Antibody Fv variants against an archaeal ATP-cone domain-containing protein

Target sequence: MVKVVKRDGRVEEFIPEKIVVSVLKAGAPVDVARRIARKIECMVMDRENVTAKELTKMILSELRAVNEEWYRNWIVFDMAVKKRRTEEELK

Starting Fv: VH: QVQLQQSGPRLVRPSQTLSLTCAISGDSISRVLSAWSWIRQSPSRGLEWLGRTFFGSRWLNDYAVSVKSRITVNPDTSRNQFTLQLNSVTPEDTALYYCAREGDDSDDISFDYWGQGTLVTVSS VL: QSALTQPASVSGSPGQSITISCTGTSSDVVLDNFISWYQQHPDKAPKVLLYDVSKRPSGVSSRFSGSKSGNTASLTISGLQAEDQADYHCSSLGAVDPYVFGGGTKLTVL

The site comprised the target's Glu17 to Arg34 stretch, two helical segments joined by a loop around Gly27, and a helical surface from Glu69 to Arg84. Antibody residues are marked HC (heavy chain) or LC (light chain) and numbered sequentially along each chain; unmarked residues are the target's. All structures and binding effects were computed rather than measured. Each variant was made from the best design so far, called the parent.

1. LC Phe34→His changed a CDR-L1 ring that lay against Glu17, Val20 and Val21. Computed against the parent, the mutation was strongly negative for binding. No reliable bound structure emerged, but a smaller, more polar ring was probably a poor cover for the two valines.

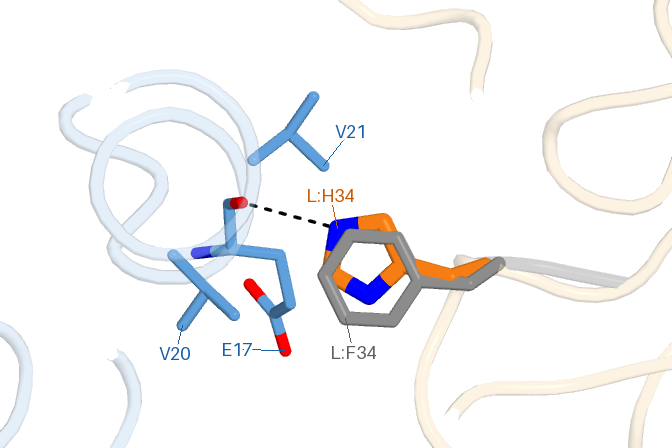
LC Phe34→His, with the old side chain in gray, the new one in orange, and target Glu17, Val20 and Val21 in blue. Throughout, dashed lines are the polar contacts of just the one model drawn; the description keeps to bonds found in a majority of the models.

2. HC Leu33→Gly removed a CDR-H1 side chain that rested on Phe77. In short, much worse binding was predicted. The Fv could not be placed with confidence. Glycine presumably gave up the hydrophobic contact and may also have loosened the loop.

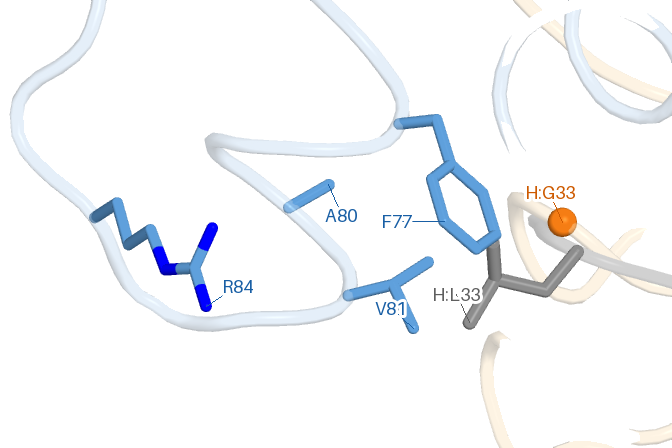
HC Leu33→Gly with target Phe77, Ala80, Val81 and Arg84.

3. LC Phe34→Lys put a flexible, positively charged side chain in place of the ring on Glu17, Val20 and Val21. The prediction marked this variant as sharply affinity-lowering. Its binding geometry was uncertain. Any attraction to Glu17 apparently could not replace a broad nonpolar face over the valines.

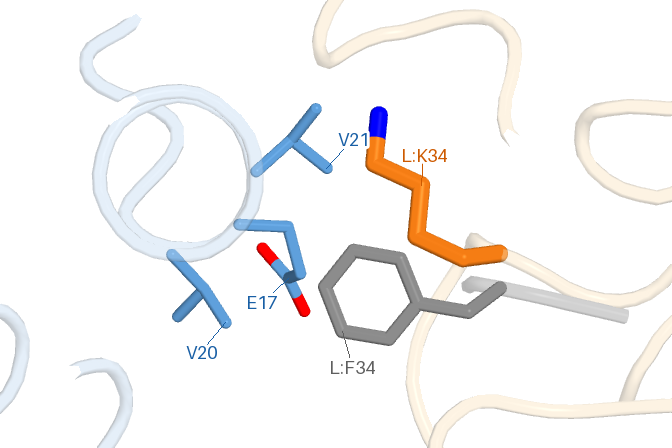
LC Phe34→Lys, overlaid on the parent's pose, with target Glu17, Val20 and Val21.

4. HC Phe54→Tyr added a hydroxyl to the CDR-H2 ring lying on Gly27. The expected effect on affinity was highly detrimental, and modelling gave no trustworthy complex. Glycine lets a partner approach the backbone closely, so the hydroxyl may have lacked either room or a hydrogen-bond partner.

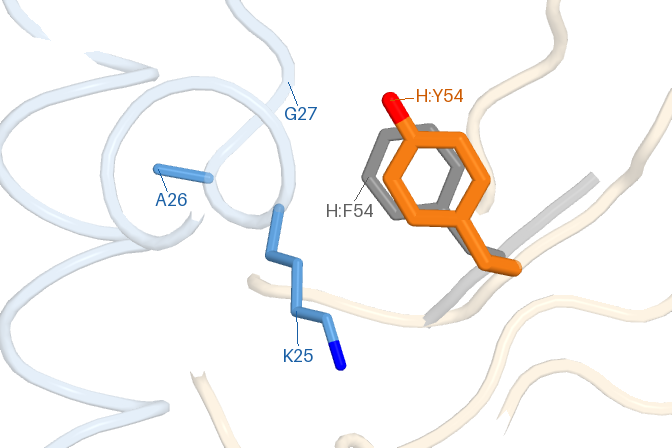
HC Phe54→Tyr with target Lys25, Ala26 and Gly27.

5. HC Val32→Phe enlarged a CDR-H1 residue that touched Ala80. Benchmarked against the parent, the variant ranked about equally for predicted binding and was not kept. The ring reached Val76 and Phe77, and HC Leu33 gained contact with Asn73. However, a hydrogen bond from HC Ser57 to Asn73 disappeared, as did the packing of LC Phe34 on Val20 and LC Leu93 on Val30. Gains and losses plausibly cancelled.

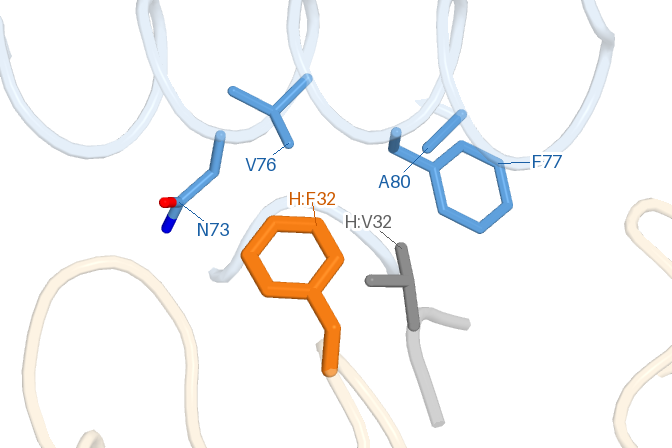
HC Val32→Phe with target Asn73, Val76, Phe77 and Ala80.

6. HC Arg58→Lys replaced a CDR-H2 residue that lay along Glu69 and formed a salt bridge with it. Under this mutation, the interface was predicted to become far weaker. No dependable pose was available to inspect. Positive charge alone seemed insufficient, perhaps because lysine lacks arginine's reach and its flat group of several hydrogen-bond donors.

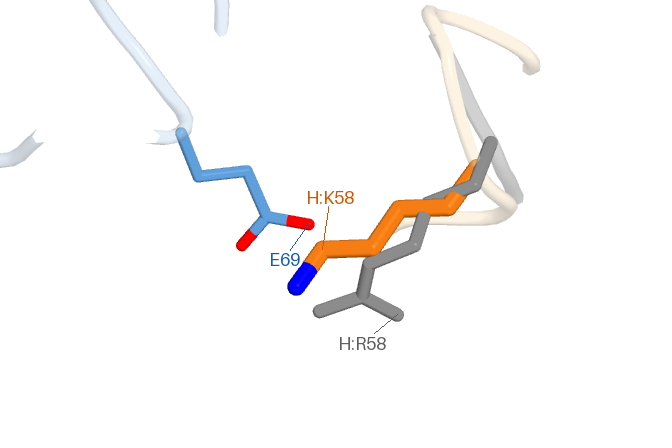
HC Arg58→Lys, overlaid on the parent's pose, with target Glu69.

7. HC Leu33→Ile exchanged the leucine on Phe77 for its isomer. Relative to the parent, the computed result was strongly negative for binding, and the bound arrangement was left unresolved. Taken with the glycine variant, this suggested that shape mattered as well as hydrophobicity, since isoleucine branches nearer the backbone and fills space differently.

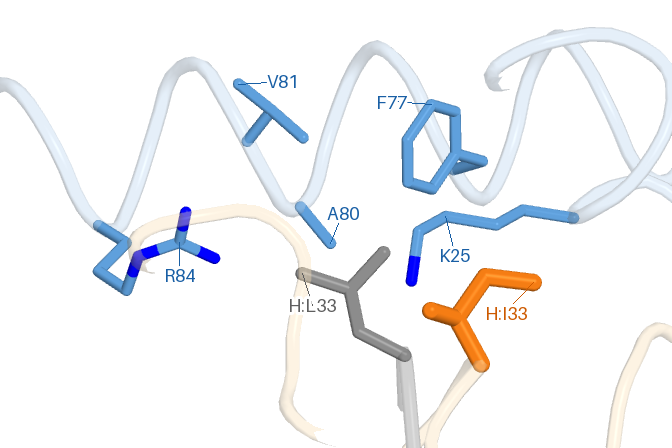
HC Leu33→Ile, overlaid on the parent's pose, with target Lys25, Phe77, Ala80, Val81 and Arg84.

8. LC Asp32→Gly removed a CDR-L1 carboxylate that formed a salt bridge with Arg34 but also sat near the like-charged Glu17. The short version was better predicted binding, and this variant became the parent. Glycine only grazed Glu17. Elsewhere, HC Leu33 gained packing on Val76, HC Phe54 reached Ala26, and HC Asp105 made a backbone hydrogen bond to Lys25, while HC Val32 left Ala80 and LC Phe34 left Val20. Relief of the repulsion, possibly with a small resettling of the Fv, appeared to outweigh the lost salt bridge.

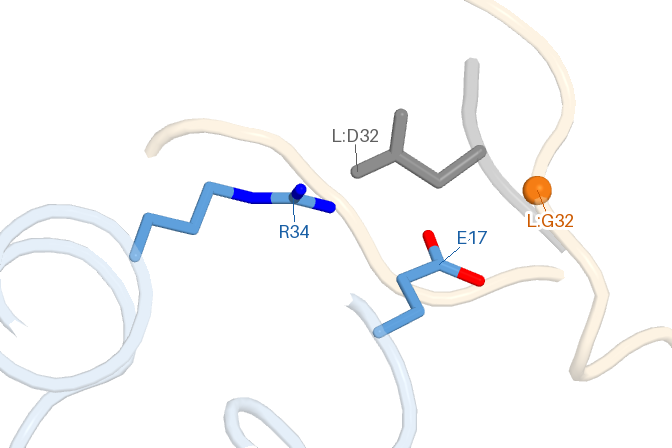
LC Asp32→Gly with target Glu17 and Arg34.

9. HC Phe54→Leu replaced a ring that by then touched Lys25, Ala26 and Gly27. The variant was classed as affinity-enhancing in the prediction and was carried forward. Leucine retained only the Gly27 contact, HC Ser57 lost its hydrogen bonds to Asn73, and HC Ser106 came away from Phe77. These losses did not explain the gain. Together with the tyrosine result, it suggested that a compact nonpolar group fitted this loop more easily.

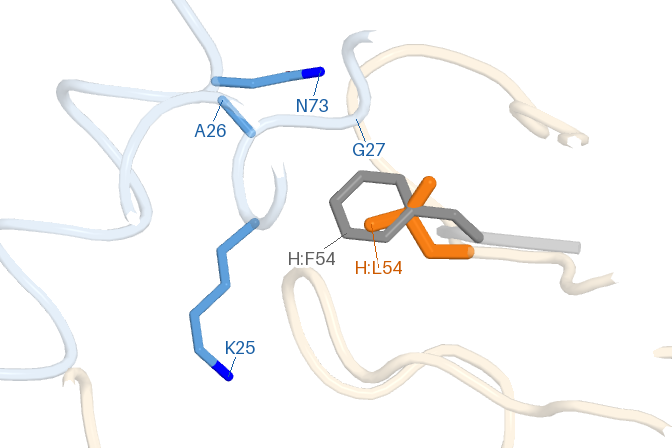
HC Phe54→Leu with target Lys25, Ala26, Gly27 and Asn73.

10. HC Ser106→Gly trimmed a CDR-H3 residue in marginal contact with Val21, Lys25, Phe77 and Val81. No real effect on affinity was expected, and the parent stood. Glycine brushed the same residues plus Arg85, so the serine side chain probably contributed little in this parent.

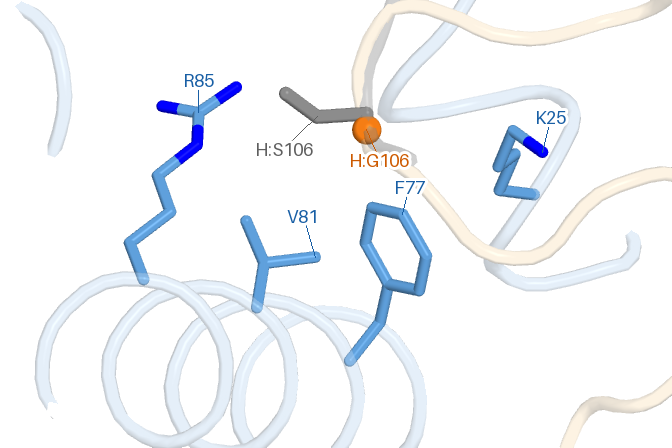
HC Ser106→Gly with target Lys25, Phe77, Val81 and Arg85.

11. LC Val96→Tyr placed a large ring at a CDR-L3 position that skimmed Val30. The variant ranked level with the parent for modelled binding and was set aside. Tyrosine also only skimmed Val30, suggesting that its extra bulk found nothing to cover. HC Ser57 regained a backbone hydrogen bond to Asn73 and HC Ser106 returned to Phe77, without evident benefit.

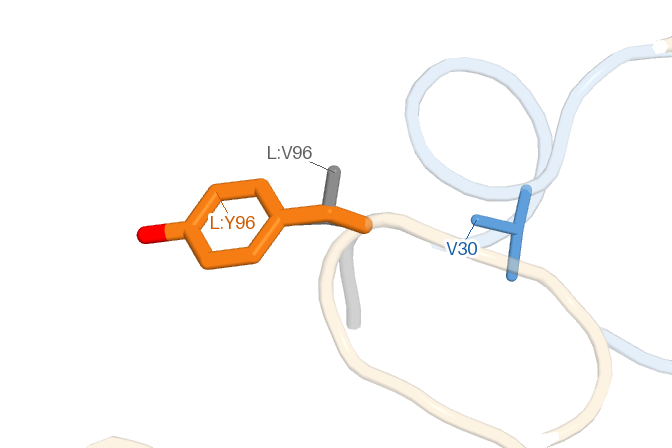
LC Val96→Tyr with target Val30.

12. LC Phe34→Tyr added a hydroxyl to the ring then resting on Glu17, Lys18 and Val21. The modelled interface became neither stronger nor weaker, so phenylalanine stayed. Tyrosine kept the same partners, and HC Ser106 met Phe77. Set beside histidine and lysine, this implied that the six-membered aromatic ring was the important feature.

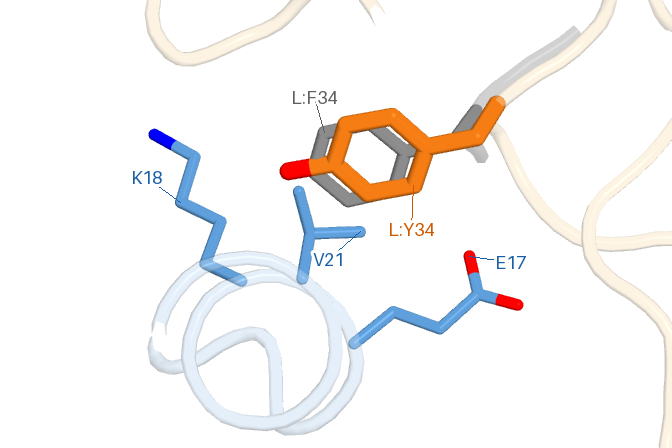
LC Phe34→Tyr with target Glu17, Lys18 and Val21.

13. HC Asp104→Glu lengthened a CDR-H3 acid at the fringe of Phe77 and Val81. Computed against the parent, it was flat for binding and was not adopted. Glutamate only grazed Arg84, and HC Ser106 again settled on Phe77. The added reach apparently yielded no useful salt bridge.

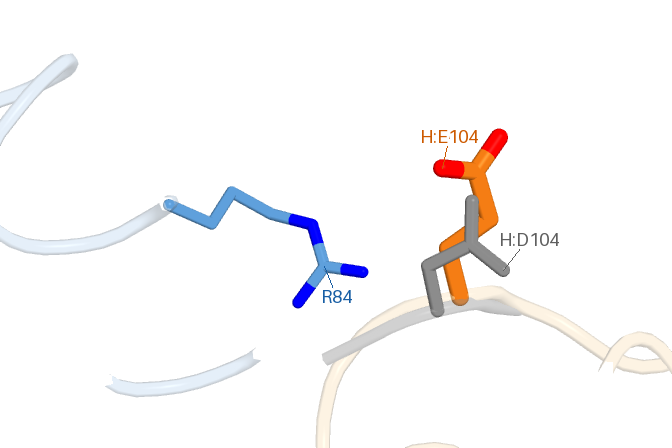
HC Asp104→Glu with target Arg84.

14. HC Gly103→Ser added a side chain to a CDR-H3 residue whose backbone hydrogen-bonded to Lys25. In brief, binding was predicted to improve, and the variant became the parent. The backbone bond persisted, while HC Ser106 gained packing on Phe77 and LC Tyr99 on Leu24. The benefit was probably indirect, with serine restricting a flexible loop. The Phe77 contact alone was an unlikely cause, having also appeared in neutral variants.

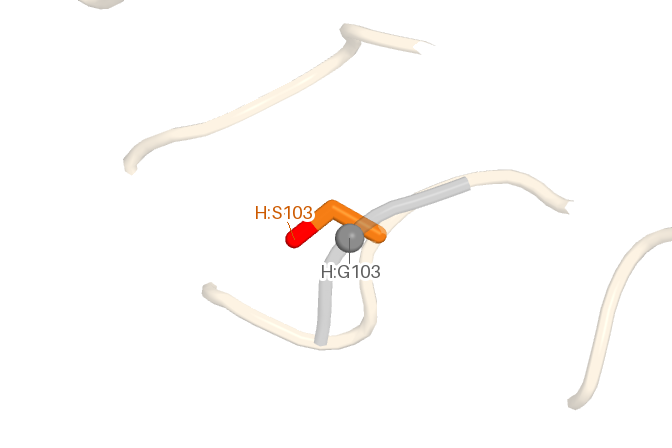
HC Gly103→Ser, with no target residue near enough to be drawn.

15. LC Asp97→Thr removed a CDR-L3 charge in glancing contact with Val30. The prediction labelled the variant affinity-preserving, and the parent was retained. Threonine remained just as peripheral, although HC Arg52 lost its packing on Leu24. The charge here seemed unimportant.

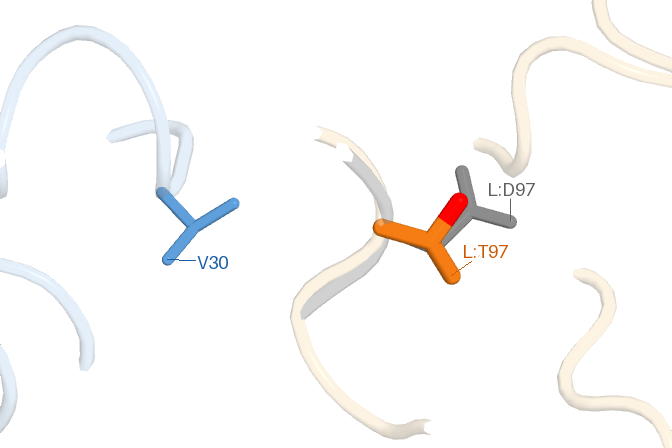
LC Asp97→Thr with target Val30.

16. HC Asp104→Ser shortened and neutralized a residue that now lightly touched Lys25 and Arg84. The expected effect on affinity was negligible, and aspartate stayed. Serine just reached Val81, and LC Tyr99 came off Leu24. As with glutamate, the result suggested that this side chain carried little of the interface.

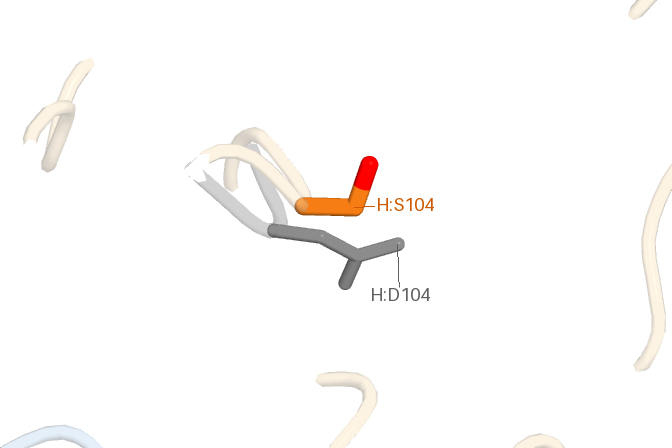
HC Asp104→Ser, with no target residue within drawing range.

17. LC Gly32→His restored a side chain where glycine scarcely met Glu17. Benchmarked against the parent, the variant ranked lower for predicted binding and was dropped. Histidine lay against Glu17, but LC Asn33 lost its backbone hydrogen bond to that residue and LC Tyr99 lost Leu24. Since glycine had also outranked aspartate, the position may have needed space or backbone flexibility as well as freedom from repulsion.

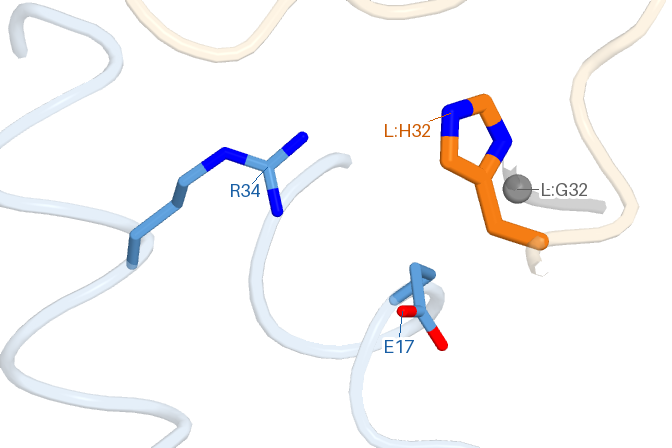
LC Gly32→His with target Glu17 and Arg34.

18. HC Asp108→Trp put a bulky ring on a CDR-H3 residue whose backbone hydrogen-bonded to Lys25. Under this mutation, the interface was predicted to weaken, and the parent stood. Tryptophan kept that bond, but HC Asp105 lost its own to Lys25, HC Arg52 stopped packing on Leu24, and HC Leu60 left Gly27. The bulk may have displaced neighboring loops, and removing negative charge near Lys25 may have added to the cost.

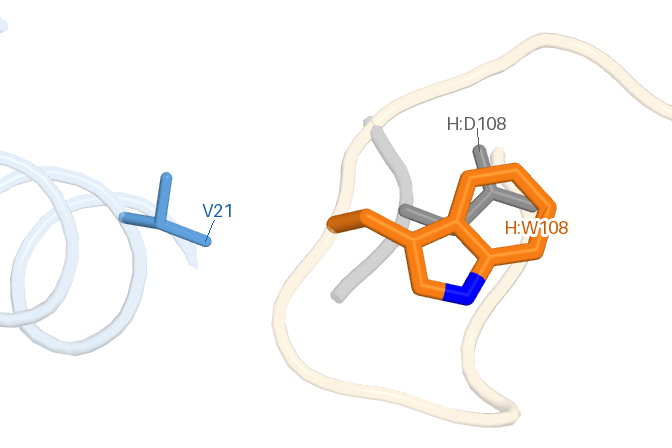
HC Asp108→Trp with target Val21.

The best design was variant 14, carrying LC Asp32→Gly + HC Phe54→Leu + HC Gly103→Ser. It ranked far above the start for predicted binding, and its interface was modelled with confidence.

Final Fv: VH: QVQLQQSGPRLVRPSQTLSLTCAISGDSISRVLSAWSWIRQSPSRGLEWLGRTLFGSRWLNDYAVSVKSRITVNPDTSRNQFTLQLNSVTPEDTALYYCARESDDSDDISFDYWGQGTLVTVSS VL: QSALTQPASVSGSPGQSITISCTGTSSDVVLGNFISWYQQHPDKAPKVLLYDVSKRPSGVSSRFSGSKSGNTASLTISGLQAEDQADYHCSSLGAVDPYVFGGGTKLTVL

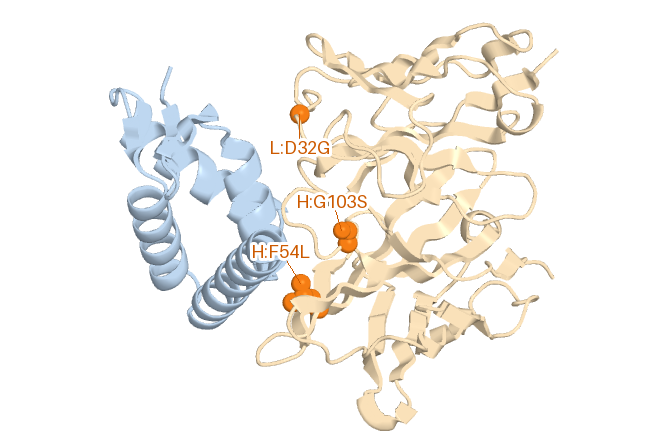
The whole final complex, with the target in pale blue, the Fv in pale orange and the side chains that differ from the start as orange spheres.

The predictions favored closely fitted nonpolar contacts: leucine at HC 33 against Val76 and Phe77, phenylalanine or tyrosine at LC 34 over Val21, and leucine at HC 54 on Gly27. They also favored arginine at HC 58 for Glu69, glycine at LC 32 beside Glu17, and serine at HC 103, within a CDR-H3 that held Lys25 through backbone hydrogen bonds. The salt bridge from HC Glu102 to Lys25 and the packing of HC Ile109, LC Leu93 and LC Pro98 supported the modelled interface, though those residues were never varied.

HC 32, HC 104, HC 106, LC 96 and LC 97 tolerated the mutations tried without predicted gain. The predictions argued against histidine or lysine at LC 34, aspartate or histidine at LC 32, glycine at HC 33 and tryptophan at HC 108. They also warned against trusting chemical similarity at close contacts, since HC Leu33→Ile, HC Phe54→Tyr and HC Arg58→Lys each carried a large computed penalty.